Edits to a nanobody against a bacterial PIN domain protein

The site on this bacterial PIN domain-containing protein posed a mixed chemical problem. Aliphatic and aromatic side chains lay among acids, lysines and exposed backbone, so a binder had to cover nonpolar surface while leaving polar groups with a partner or with access to water.

Target sequence: MQYLLDTHTFLWFVNDSDEIPEQLFNLLESDVDLLLSIASLWEIAIKVNIGKLILPKLYTNFISEQTQLNDIEILPISLEHLNLISTLPPYHKDPFDRLIIAQSLVENLIVISKDSAFDDYNITRLGQLSS

Starting nanobody (VHH): EVQLVESGGGLVQPGRSLTLSCAASGFSSSIFQAGWYRQAPGKQRELVAAIWGGMTDYADSVKGRFTISRDNAKNSIYLQMNSLRPEDTALYYCAATDRDSIFGLYWGQGTQVTVSS

Structures and outcomes alike were computed rather than measured, with each edit's effect inferred from a model's assessment of the predicted interface. Numbering ran sequentially along each chain, without an antibody scheme. Each design was made from the best so far, called the template.

At the start, binder F32, W52, I102 and F103 gathered around the target helix bearing L11. Binder Q33, Y37, L47 and L105 surrounded I54 in a target loop.

The first design combined W52Y, G53H and M55Q in CDR2 and was far less likely to bind, by the model. W52 had lain against target L11, V14, N15, P56 and F62, G53 had grazed N15, and M55 had covered P56. No reliable pose emerged, and the three effects could not be separated.

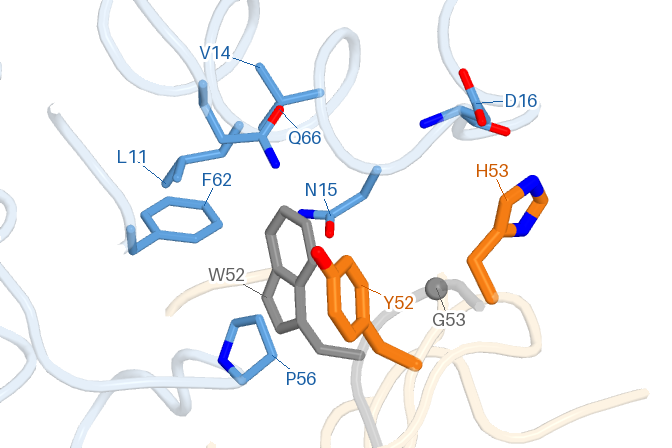
W52Y and G53H near target V14, N15, P56 and F62, with old side chains gray, new ones orange and target residues blue. Dashes in these pictures mark polar contacts in a single prediction; some don't hold up in repeat predictions, and the text doesn't count them.

F103I, in CDR3, brought a large predicted loss. The phenylalanine had touched target T7, H8, L11, E43, K47 and L53, whereas the variant could not be placed with confidence. A shorter, branched side chain probably could not span these residues as the ring had.

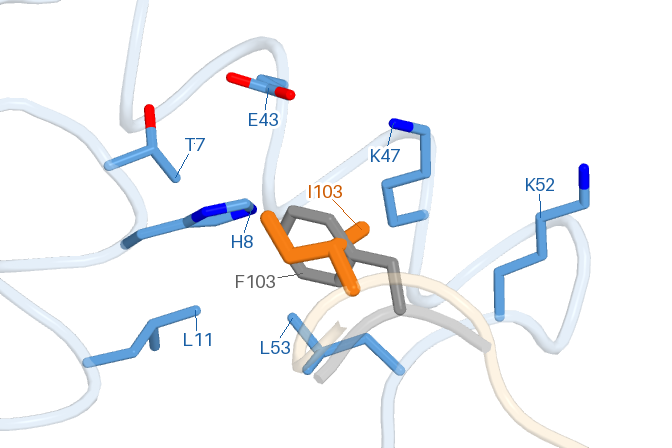
F103I among target H8, L11, E43, K47 and L53.

Q33A, in CDR1, left the modelled interaction about the same and was not kept. Glutamine had rested on target L53 and I54 and hydrogen-bonded to the I54 backbone. Alanine scarcely reached I54, but binder W52 took up a bond to that backbone, perhaps in compensation, and R99 formed a salt bridge with target D18.

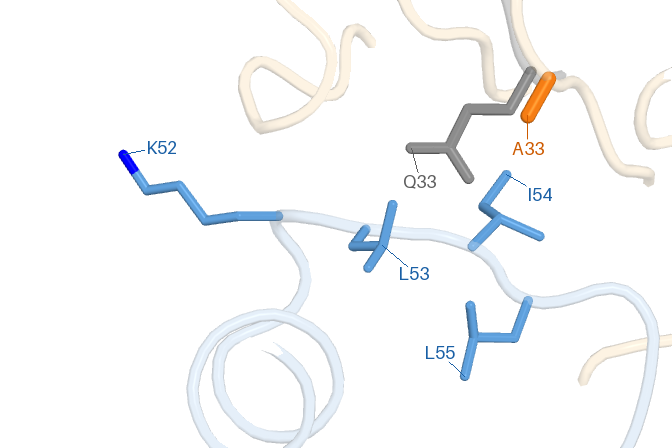
Q33A beside target L53 and I54.

Q33S with T97S gave a predicted gain and became the template. S33 only brushed target I54, and position 97 in CDR3 lost its faint contact with K52. The salt bridge from binder R99 to target D18 appeared again, but it had brought no gain with Q33A, so the contacts left this improvement unexplained.

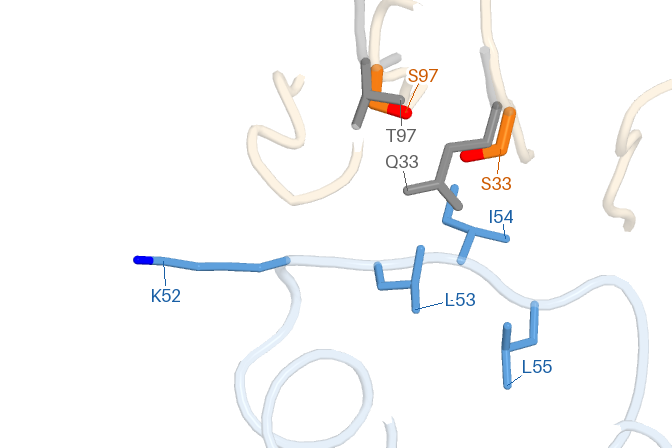
Q33S and T97S near target K52, L53 and I54.

With I102W, the modelled interaction got much weaker. This CDR3 isoleucine had sat against target H8 and L11, and the tryptophan variant had no dependable pose. The indole may have been too bulky for the space beside the helix.

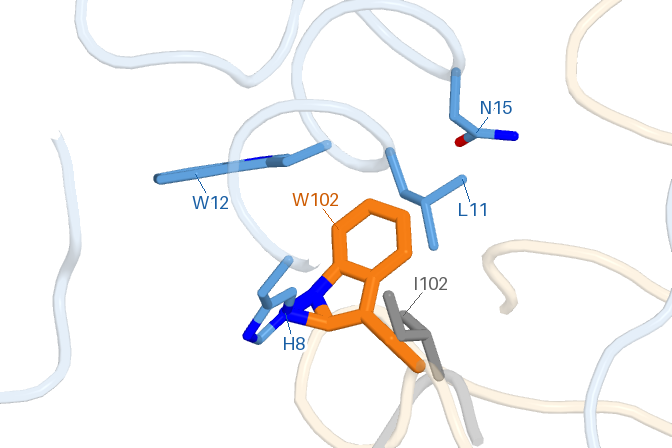
I102W beside target H8, L11 and W12.

S33Y with F103W produced a large predicted loss. The edits enlarged both the serine near target I54 and the ring lying between H8, L11, K47 and L53. Crowding was plausible at either position, but the model offered no trustworthy arrangement to inspect.

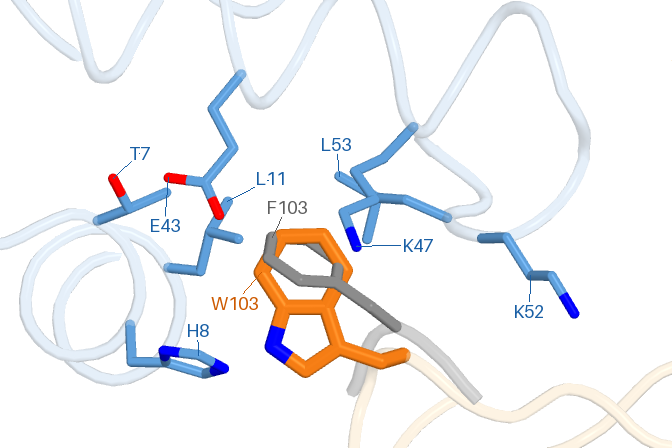
F103W among target H8, L11, K47 and L53.

W52F made the nanobody far more likely to bind, by the model, and was carried forward. Phenylalanine kept the contacts with target V14, N15, P56 and F62 and added L55. Binder S33 gained a hydrogen bond to the target I54 backbone, while F103 let go of T7. The smaller, wholly nonpolar ring seemed to fit this largely hydrophobic patch better, perhaps letting CDR1 settle against the target loop.

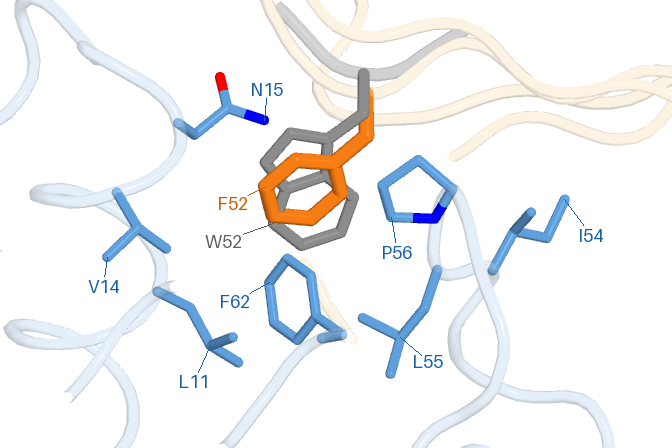
W52F among target V14, N15, L55, P56 and F62.

F52Y, G53S and L105I together made the modelled interaction much weaker. Y52 kept the ring's contacts and hydrogen-bonded to the target L11 backbone, S53 bonded to the N15 backbone, and I105 still met K52 and I54. However, target I54 lost its bond to binder S33 and its contact with Y37. Burying hydroxyls costs them their water, and the new bonds may not have repaid that, though no single edit could be blamed.

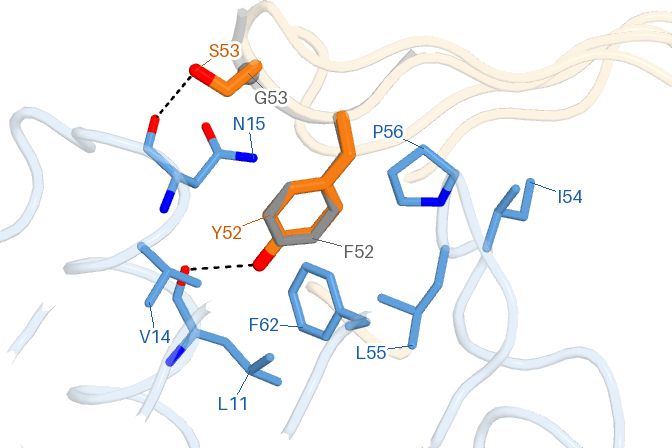
F52Y and G53S near target L11, N15, P56 and F62.

R99G, in CDR3, yielded a predicted gain and entered the template. Glycine gave up the salt bridge to target D18 but kept the backbone hydrogen bond to W12. Binder S29 gained a bond to target E19, and binder D100 no longer sat close to that acid. A more flexible loop may have eased the repulsion between the two carboxylates.

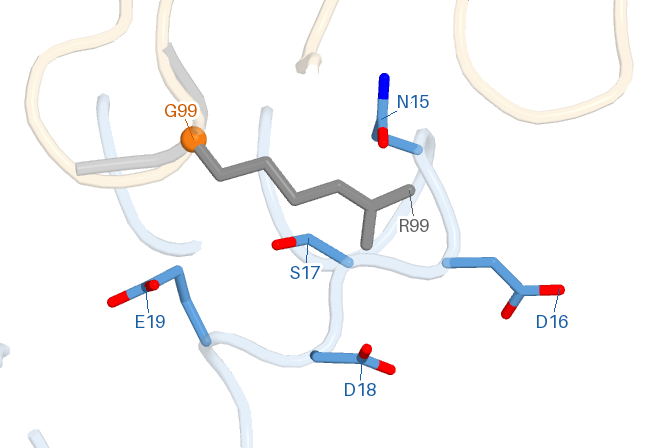
R99G near target S17, D18 and E19.

S29N with G53S was less likely to bind, by the model. N29 in CDR1 preserved the hydrogen bond to target E19, while S53 pressed against N15 and bonded to its backbone, where glycine had hardly touched. The contacts did not explain the loss.

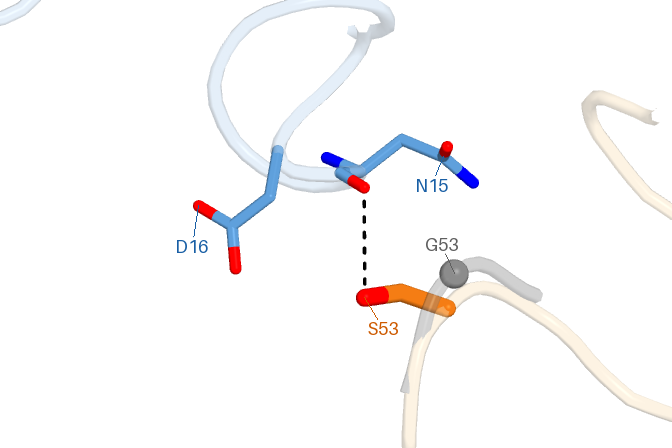
G53S beside target N15 and D16.

S33E, A95F and I102Y led to a large predicted loss. In the template, S33 had bonded to the target I54 backbone, A95 had grazed I54, and I102 had covered H8, L11 and W12. All three edits added bulk and one added charge, but without a credible pose the cause stayed open.

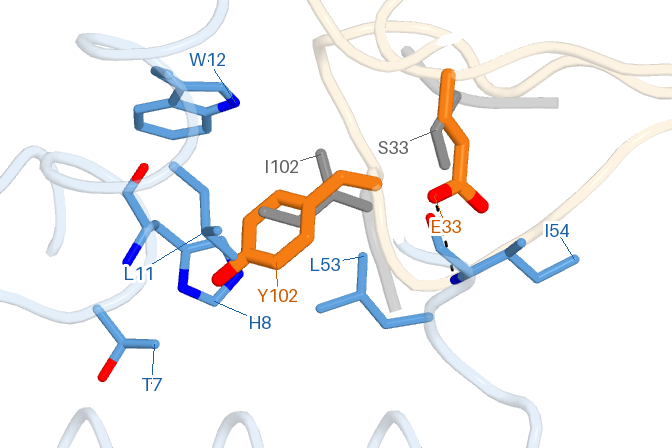
I102Y and S33E near target H8, L11, W12 and I54.

After S28T, the modelled interaction was essentially unchanged, and the template stood. Neither side chain at this CDR1 position made lasting contact with the target, so the extra methyl presumably had nothing to act on.

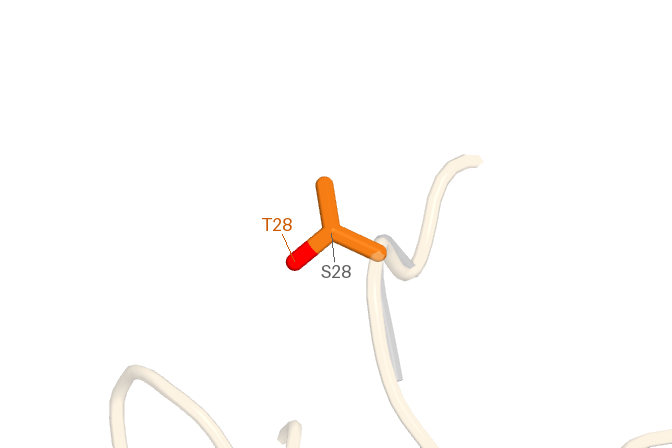
S28T, with no target residue near enough to draw.

S30N, D57G and D98Q strengthened the modelled interaction, and all three were kept. N30 hydrogen-bonded to target D18, which serine had only skimmed. G57 largely withdrew from P56, and position 98 remained without a steady partner. Binder F32, L47 and M55 gained contacts with target S17, I54 and F62, respectively, while S29 lost its bond to E19. Removing two acids may have suited a site with acids of its own, but no edit was isolated.

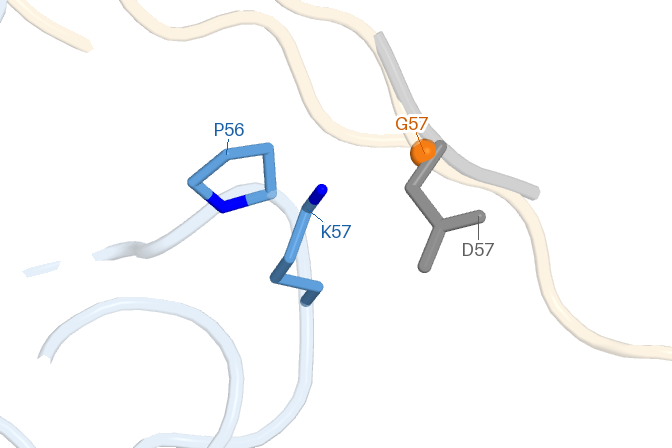
D57G beside target P56 and K57.

I102P with L105V was about as likely to bind as the template, by the model, and was not adopted. P102 retained target H8 and W12 but lost L11, and V105 still touched K52 and I54. New contacts from binder F103 to target T7 and E43 may have offset those lost by binder F32 and L47.

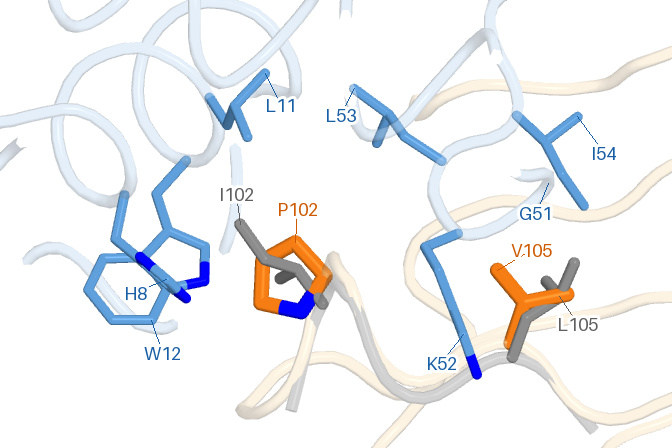
I102P and L105V near target H8, W12, K52 and I54.

N30G gave no clear predicted change, so asparagine stayed. Glycine lost the hydrogen bond to target D18, suggesting that this bond had contributed little to the earlier gain from three edits.

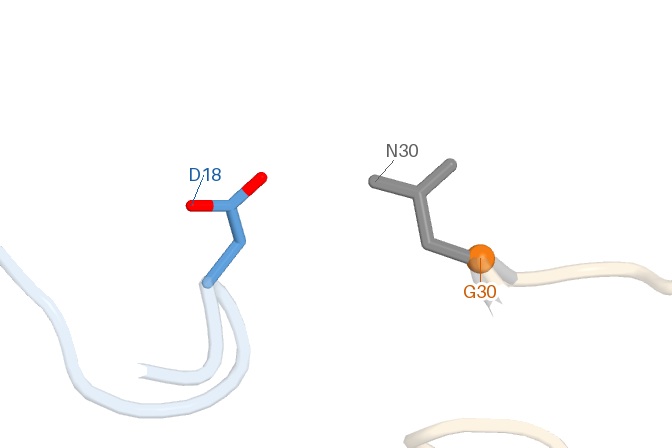
N30G beside target D18.

L105W weakened the modelled interaction. Tryptophan met target K52 and I54 as leucine had, but binder I102 lost target W12 while F103 picked up K52. The larger side chain may have shifted CDR3 without finding new partners of its own.

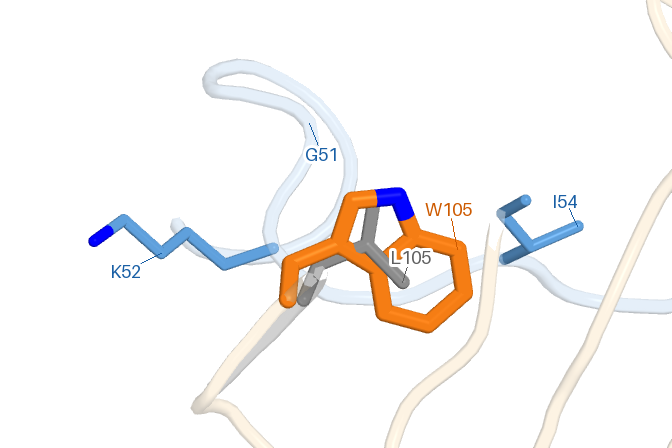
L105W beside target G51, K52 and I54.

S33F left predicted binding about level and was not retained. The ring traded serine's hydrogen bond to the I54 backbone for nonpolar contact with target L53 and I54. Binder M55 lost target P56, and L105 lost K52 and I54. A large residue could evidently fit here, with gains and losses apparently cancelling.

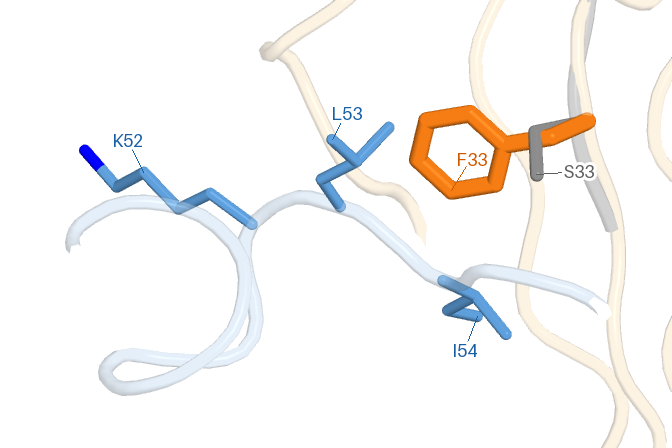
S33F beside target K52, L53 and I54.

The best design was the template established by S30N, D57G and D98Q, which also carried Q33S, T97S, W52F and R99G. By the model, it was far more likely to bind than the start, and its interface was confidently predicted.

Final sequence: EVQLVESGGGLVQPGRSLTLSCAASGFSSNIFSAGWYRQAPGKQRELVAAIFGGMTGYADSVKGRFTISRDNAKNSIYLQMNSLRPEDTALYYCAASQGDSIFGLYWGQGTQVTVSS

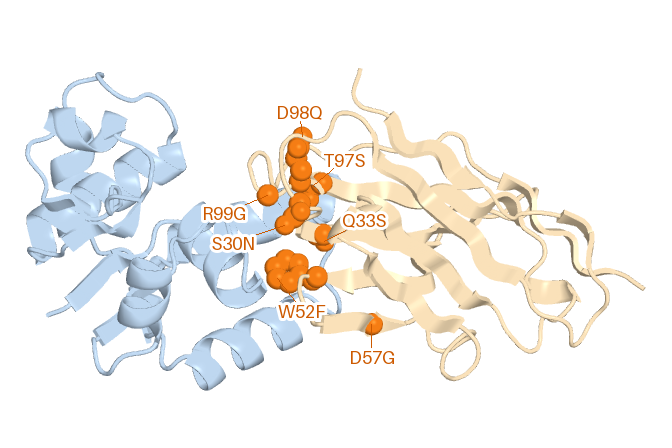
The final complex, with the target pale blue, the binder pale orange and side chains differing from the start as orange spheres.

Overall, the predictions favored a closely fitted nonpolar core on the binder. Phenylalanine at 52, against target V14, L55, P56 and F62, gave the clearest gain from one edit. F32 and F103 supplied rings around target L11, and isoleucine could not replace F103. Moderate aliphatic side chains suited 102 and 105, with framework Y37 and L47 helping to cover target I54. Binder S33 and the G99 backbone added hydrogen bonds, although 33 tolerated quite different sizes. Glycine was favored over arginine at 99, and the acids at 57 and 98 were dispensable in combination.

The predictions argued against tryptophan at 102 or 105. Tyrosine at 52 or 102, tryptophan at 103 and replacements for G53 also appeared only in losing designs, though always alongside other edits. An extra hydrogen bond or salt bridge was, on its own, a poor guide to predicted binding.